Mutating an antibody Fv against a DUF3052 domain-containing protein

Target, a DUF3052 domain-containing protein from Actinomycetota: MSVISKLQIKPGQSVVVLGKPDDVQLEIEAAGDAAAADAVLAFVTTSGDLLGTDAQAALAAARRDALAWVAYPKGGKLGTDLNRDTLAAALSERGVRPVRQVAIDDTWSALRFRPGD

Starting Fv: VH: EVQLVQSGAEVKKPGASVKVSCKASGYTFTSYSVHWVRQAPGQGLEWIGGISTYNGEAKYRQKFQGRVTMTADTSTSTVYMELSSLRSEDTAVYYCARRDYIKFGNNFVQILGVWGQGTLVTVSS VL: DVQVTQSPSSLSASVGDRVTITCRSSQSVPVSDGDNDLSWYLHKPGKAPQLLIYEISNRLSGVPDRFSGSGSGTDFTLTISSLQPEDFATYYCMQRHGKLYTFGQGTKVEIK

Predicted starting complex, target first:
Amino acid sequence: MSVISKLQIKPGQSVVVLGKPDDVQLEIEAAGDAAAADAVLAFVTTSGDLLGTDAQAALAAARRDALAWVAYPKGGKLGTDLNRDTLAAALSERGVRPVRQVAIDDTWSALRFRPGD
Amino acid sequence: EVQLVQSGAEVKKPGASVKVSCKASGYTFTSYSVHWVRQAPGQGLEWIGGISTYNGEAKYRQKFQGRVTMTADTSTSTVYMELSSLRSEDTAVYYCARRDYIKFGNNFVQILGVWGQGTLVTVSS
Amino acid sequence: DVQVTQSPSSLSASVGDRVTITCRSSQSVPVSDGDNDLSWYLHKPGKAPQLLIYEISNRLSGVPDRFSGSGSGTDFTLTISSLQPEDFATYYCMQRHGKLYTFGQGTKVEIK
């Protein structure tokens, strides 16, 4: 299953990718305004990055119930202090809820968020 | 320890209102919605509605629409359910329950995992 | 709204019996879509309901392996392979669709 399919992105949907490392390969043409995009995928490495504009754009997308994904390094890679549970907990305090996890590659996983209850 | 503690039993006359409280402790209150479920004598469980503790938005079963109001007070970590125009058939034990997340494979599923002890509301003349 | 119907409404059984309870939903339960879940609860008088099975077939930690769930689409089953004295209770399936939660009417399992 392709990464696009795992991310639930359908043909014709606009996608904005934020903070993606150069060595991550995606079959996604990232373009446009995150506030209007059908899907937002934000890469964060540490809990400090959750205060940045890329993470805030993904949270805004989640609150409007767009396809909102936050990618984080697996298994402590890249010196991350994040994992699935700590990322889910941190963002759940900001009006969103976790709904799905997928692997992007050997280094990165992503959590999908929707509006909080 | 995660807990939901409800207010005590109530006796009401038909036509009155009742407001039941549900105080949460041991977790981040605004991260989990709270739902109300009742059981009338001889009847099954009946979902009444639920409220987001983040933004106060509530959803109710159609049967209760117009008679039920749910509110959340983040300063006291307390949810309230108010049911108006009470009738004898509203006699029931009322439960609050927290919606929990369980990871399952690549997904998070939602269940009612933490329950209050129940509040008996009796409606009689 | 989703309608959820259980069968039977009640049954009488002896300790050691195999018990099967069915649940039918008016709306298909897609697996792993984030908007739908199907679960089973146990309820005894004077106690709060408690979760047994989540997402059709998965036992909550601490639930004995004599409880099993199965099904797909609109039809689901809870099975108790060898009924124990503590299993006499009322059982409910519950379907969540988005923010809406719908319990079946319940199946009361009584001592024969």
């Amino acid at each position: 299953m392709s990464v696009i399919s795992k991310l639930q992105i359908k043909p014709g949907q606009s996608v904005v990718v934020l903070g993606k490392p150069d060595d991550v390969q995606l079959e996604i043409e990232a373009a446009g305004d995150a506030a209007a995009a059908d899907a937002v995928l934000a890469f964060v490495t540490t809990s400090g990055d959750l205060l940045g504009t890329d993470a805030q754009a993904a949270l805004a997308a989640a609150r409007r119930d767009a396809l909102a994904w936050v990618a984080y390094p697996k298994g402590g890679k890249l010196g991350t202090d994040l994992n699935r549970d700590t990322l889910a907990a941190a963002l759940s305090e900001r009006g969103v809820r976790p709904v799905r996890q997928v692997a992007i590659d050997d280094t990165w996983s992503a959590l999908r968020f929707r509006p909080g209850d | 320890e995660v807990q939901l503690v409800q207010s005590g039993a109530e006796v009401k006359k038909p036509g009155a209102s009742v407001k039941v409280s549900c105080k949460a402790s041991g977790y981040t209150f605004t991260s989990y919605s709270v739902h109300w479920v009742r059981q009338a004598p001889g009847q099954g469980l009946e979902w009444i509605g639920g409220i987001s503790t983040y933004n106060g938005e509530a959803k109710y079963r159609q049967k209760f629409q117009g008679r039920v109001t749910m509110t959340a007070d983040t300063s006291t970590s307390t949810v309230y359910m108010e049911l108006s125009s009470l009738r004898s058939e509203d006699t029931a034990v009322y439960y609050c329950a927290r919606r929990d997340y369980i990871k399952f494979g690549n997904n998070f599923v939602q269940i009612l995992g933490v329950w209050g002890q129940g509040t008996l509301v009796t409606v009689s003349s | 709204d989703v309608q959820v119907t259980q069968s039977p409404s009640s049954l009488s059984a002896s300790v050691g019996d195999r018990v099967t309870i069915t649940c039918r939903s008016s709306q298909s339960v897609p697996v792993s879509d984030g908007d739908n879940d199907l679960s089973w609860y146990l309820h005894k008088p004077g106690k709060a309901p408690q979760l047994l099975i989540y997402e059709i077939s998965n036992r909550l930690s601490g639930v004995p392996d004599r409880f099993s769930g199965s099904g797909s689409g609109t039809d689901f089953t809870l099975t108790i392979s060898s009924l124990q004295p503590e299993d006499f209770a009322t059982y409910y399936c519950m379907q969540r669709h988005g923010k809406l939660y719908t319990f079946g009417q319940g199946t009361k399992v009584e001592i024969k």

The target site spans helix residues (Arg63, Arg84, Ala88, Ala89, Ser92 to Arg94), strand residues (Arg97 to Gln101, Leu111, Arg114) and loop residues (Gly95, Gly116, Asp117). Binder residues are marked HC (heavy chain) or LC (light chain), and unmarked residues are the target's. Numbering is sequential along each chain. All structures, and all verdicts on binding, are computed rather than measured.

1. Q: Should HC Lys103Phe bind worse than the starting design? A: No, it is predicted to bind far better, and becomes the current lead. The starting design cannot be placed reliably on the target, whereas HC Phe103 rests against Arg84 and Gln101. A neutral ring probably suits these long side chains, while lysine's positive charge could be repelled by Arg84.

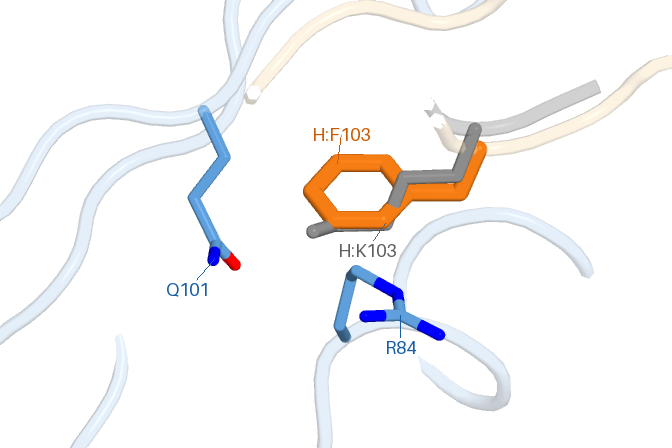
HC Lys103Phe beside Arg84 and Gln101, with the old side chain gray, the new one orange and target residues blue. Each close-up shows one of several predicted models, with close polar atoms joined by dashes; a bond that most other predictions lack is treated as absent in the text.

2. Q: Does LC Gly34Trp improve binding, or is it a liability? A: It is a predicted liability, so glycine stays. LC Gly34 hydrogen-bonds to Arg97 through its backbone; tryptophan lies against Val99 instead. The added bulk may disturb a loop shape that supports the bond.

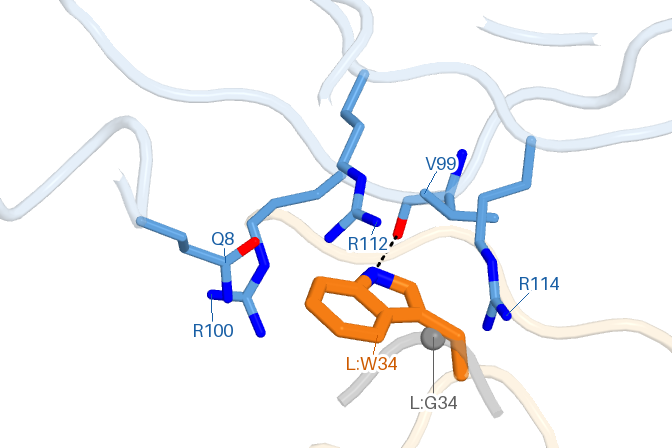
LC Gly34Trp with target Val99, Arg100 and Arg114.

3. Q: Is HC Ser31Ala a mutation I'd regret ordering? A: No, modelled binding improves, and it is carried forward. Serine only grazes Ala89, Ser92 and Glu93, while alanine settles against the last two. Elsewhere, HC Ser33 gains a hydrogen bond to Asp117, and HC Phe108 gains contact with Arg100. A methyl group may fit this helix better than a hydroxyl needing a partner.

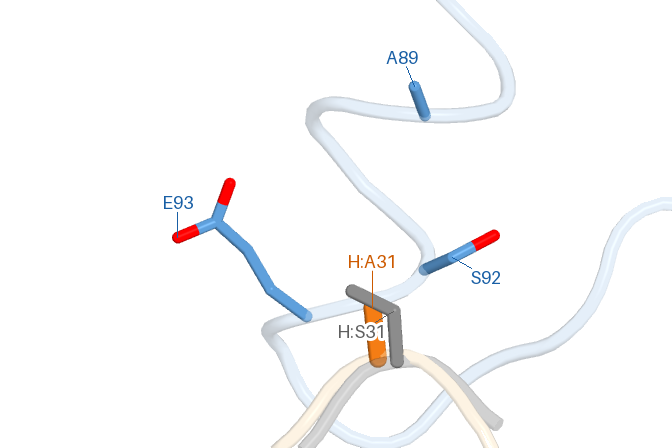
HC Ser31Ala with target Ala89, Ser92 and Glu93.

4. Q: Should HC and LC together bind worse than the current lead with LC Asp33Tyr? A: Yes, weaker binding is predicted, and aspartate stays. Neither residue holds a lasting contact with the target, so the contacts do not explain the loss.

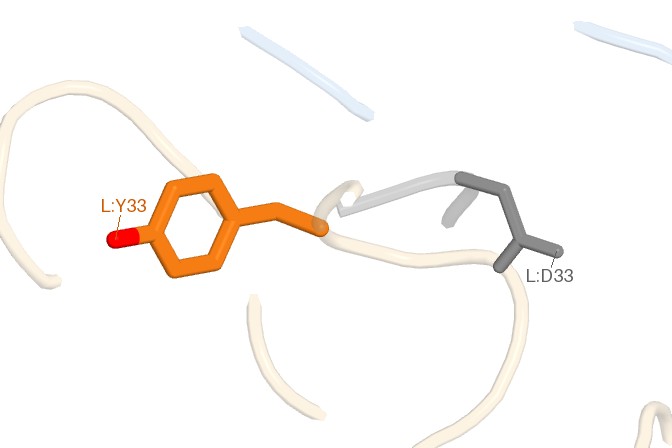
LC Asp33Tyr, with the old binder overlaid on the new pose and no target residue close enough to draw.

5. Q: Does HC Phe103Gln help binding or hurt it? A: Predicted binding is far worse, and the design is dropped. With the ring that met Arg84 and Gln101 gone, the binder again lacks a reliable placement. Glutamine is neutral, so removing lysine's charge seems insufficient to explain phenylalanine's benefit.

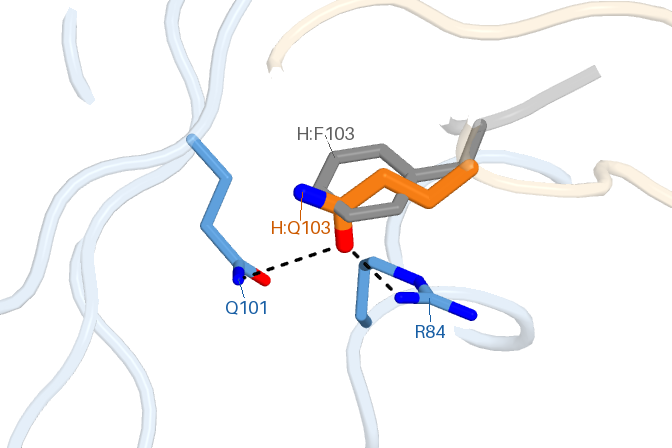
HC Phe103Gln with target Arg84 and Gln101.

6. Q: Would I regret ordering HC Ser33Met? A: Probably; computed binding gets worse, so serine stays. Its hydrogen bond to Asp117 gives way to simple packing. A longer, nonpolar side chain is plausibly a poor neighbour for this carboxylate.

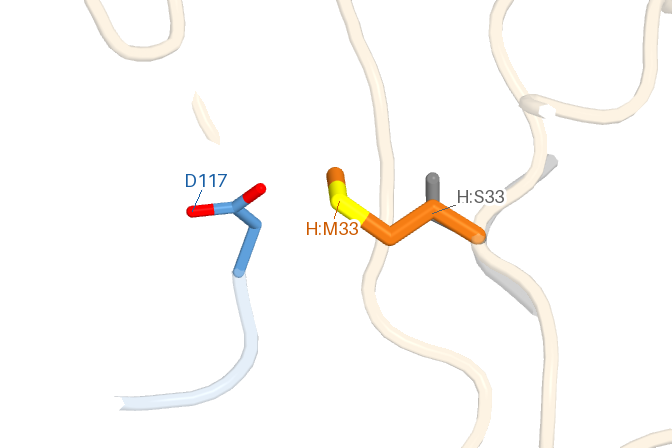
HC Ser33Met with target Asp117.

7. Q: Should we expect HC Phe103Leu to bind worse than the current lead? A: Yes, far worse in the prediction, and phenylalanine is retained. Leucine reaches Arg84 but loses Gln101, which HC Asn106 now touches. Hydrophobicity alone appears inadequate; spanning both target residues may take a broad, flat ring.

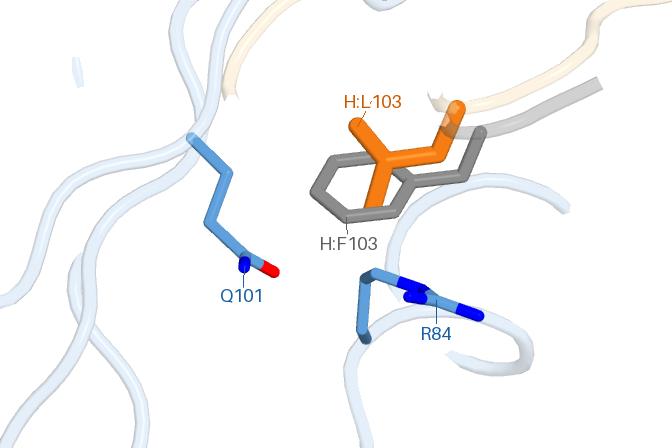
HC Phe103Leu with target Arg84 and Gln101.

8. Q: Is HC Gln110His an improvement or a liability? A: It improves predicted binding, and this design becomes the current lead. Glutamine merely brushes Arg97 and Asp117, whereas histidine lies against Arg97 and hydrogen-bonds to the Pro98 backbone. Its compact polar ring offers both packing and bonding, which apparently outweighs HC Ser33 trading its Asp117 hydrogen bond for plain contact.

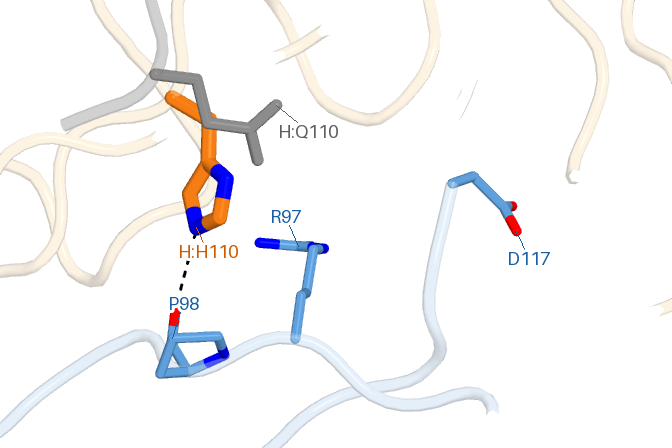
HC Gln110His with target Arg97, Pro98 and Asp117.

9. Q: Is HC Arg99Val an order I'd regret? A: Probably; binding is expected to weaken, so arginine stays. Arginine sits against Asp117, which valine scarcely reaches. HC Tyr101 also loses contact with Ala88, although LC Lys99 gains a hydrogen bond to the Gly116 backbone. Length and positive charge likely suit the target's acidic end.

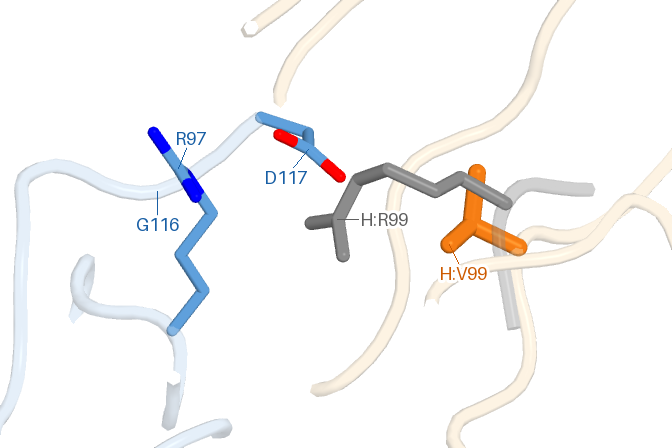
HC Arg99Val with target Arg97, Gly116 and Asp117.

10. Q: Should HC Phe108Pro bind less well than the current lead? A: Yes, modelled binding is far worse, and the design is set aside. Phenylalanine contacts Arg84, Ala88, Pro98, Val99, Arg100 and Leu111, and forms a backbone-to-backbone hydrogen bond with Val99. Proline keeps only the packing against Pro98 and Val99. HC Phe103 shifts from Gln101 to Ala88 and Leu111, HC Asn106 picks up Gln101, and HC Asn107 loses its hydrogen bond to Arg100. Proline lacks both an aromatic ring and a backbone NH, and either absence could matter.

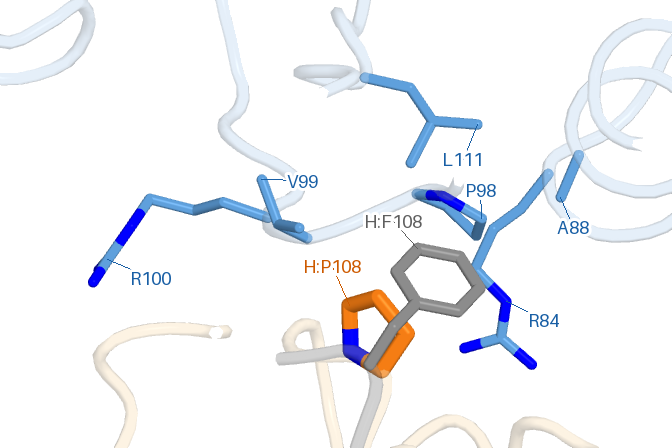
HC Phe108Pro with target Arg84, Ala88, Pro98, Val99, Arg100 and Leu111.

11. Q: Does HC Val109Ala strengthen binding or weaken it? A: It strengthens predicted binding and joins the current lead. Neither residue touches the target consistently, so the contacts leave this unexplained. A smaller side chain might help the loop position HC Phe108 and HC His110.

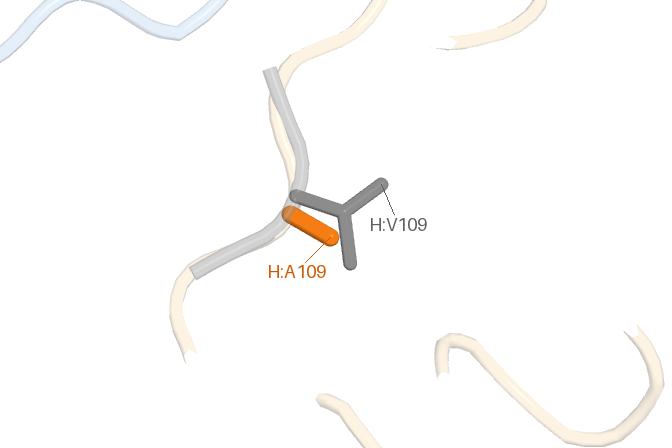
HC Val109Ala, with no target residue close enough to draw.

12. Q: Would I be sorry to order HC Ala31Ser? A: Probably; computed binding falls sharply, and alanine stays. Both residues rest against Ser92 and Glu93, but the distant LC Ser32 loses its backbone hydrogen bond to Arg100. This reversal agrees with the earlier preference for alanine, though the local contacts do not explain so large a drop.

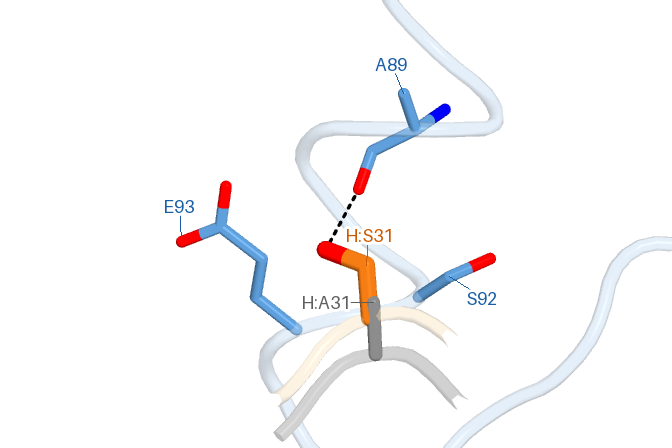
HC Ala31Ser with target Ala89, Ser92 and Glu93.

13. Q: Should HC Ser33Asn bind worse than the current lead? A: Yes, it is predicted to be far worse, so serine remains. Serine sits against Asp117, while asparagine hardly meets it. LC Tyr101 loses its hydrogen bond to Asp117, and HC Tyr101 exchanges Ala88 for Arg97. Together with the methionine result, this suggests that larger side chains fit poorly here, polar or not.

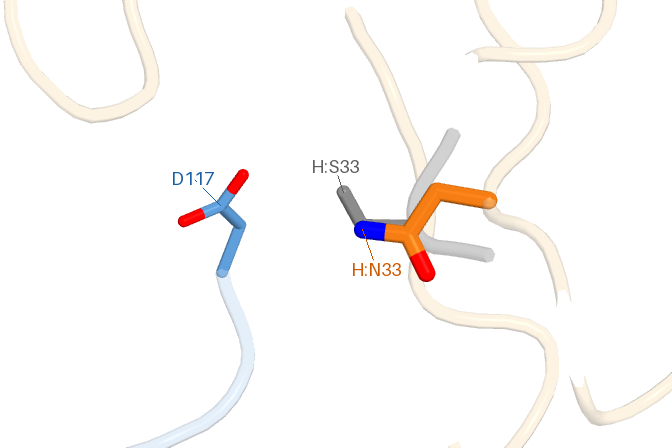
HC Ser33Asn with target Asp117.

14. Q: Does HC Tyr54Trp improve binding, or is it a liability? A: Neither; predicted binding is about the same, and the current lead stands. Both rings cover Arg94 and Gly95. Tryptophan replaces tyrosine's hydrogen bond to Arg63 with packing, seemingly an even trade.

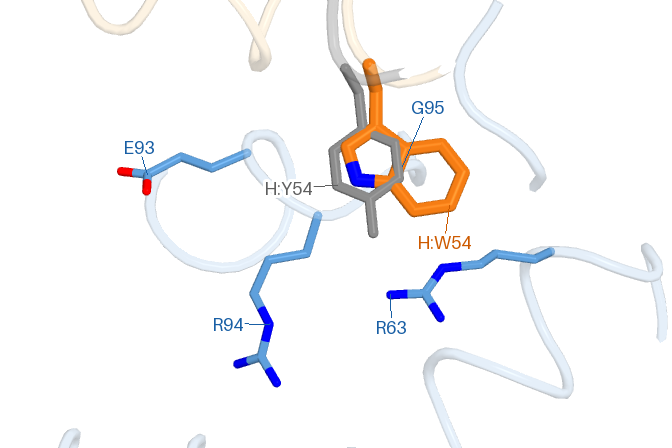
HC Tyr54Trp with target Arg63, Glu93, Arg94 and Gly95.

The best design overall carries HC Ser31Ala, HC Lys103Phe, HC Val109Ala and HC Gln110His. Its interface is modelled with confidence, and it is predicted to bind far better than the start.

Final Fv: VH: EVQLVQSGAEVKKPGASVKVSCKASGYTFTAYSVHWVRQAPGQGLEWIGGISTYNGEAKYRQKFQGRVTMTADTSTSTVYMELSSLRSEDTAVYYCARRDYIFFGNNFAHILGVWGQGTLVTVSS VL: DVQVTQSPSSLSASVGDRVTITCRSSQSVPVSDGDNDLSWYLHKPGKAPQLLIYEISNRLSGVPDRFSGSGSGTDFTLTISSLQPEDFATYYCMQRHGKLYTFGQGTKVEIK

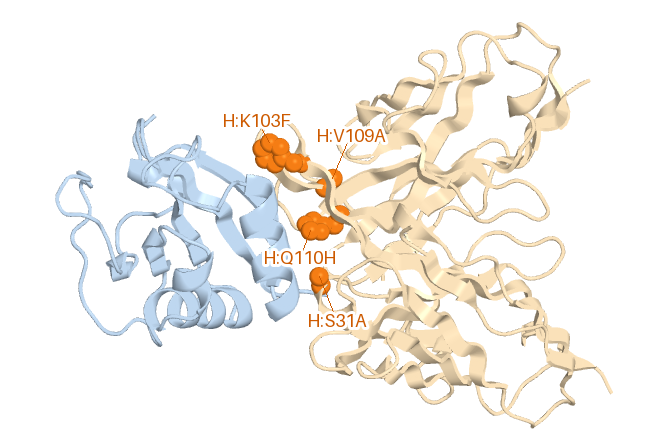
The final complex, with the target pale blue, the binder pale orange and mutated side chains as orange spheres.

The predictions favor a binder whose third HC hypervariable loop follows the target strand from Arg97 to Gln101. They prefer phenylalanine at HC 103 against Arg84 and Gln101, phenylalanine at HC 108 with its backbone bonded to Val99, and histidine at HC 110 beside Arg97 and Pro98. Small residues are favored too: alanine at HC 31 and HC 109, and serine at HC 33. HC 54 accepts tyrosine or tryptophan.

Charged and polar partners complete the modelled interface. Asp117 takes a salt bridge from HC Arg99 and a hydrogen bond from LC Tyr101, while LC Asp35 forms salt bridges with Arg97 and Arg114, though these two LC residues are untested by mutation.

The predictions argue against lysine, glutamine or leucine at HC 103, proline at HC 108, valine at HC 99, larger residues at HC 31 or HC 33, and bulky aromatics at LC 33 or LC 34.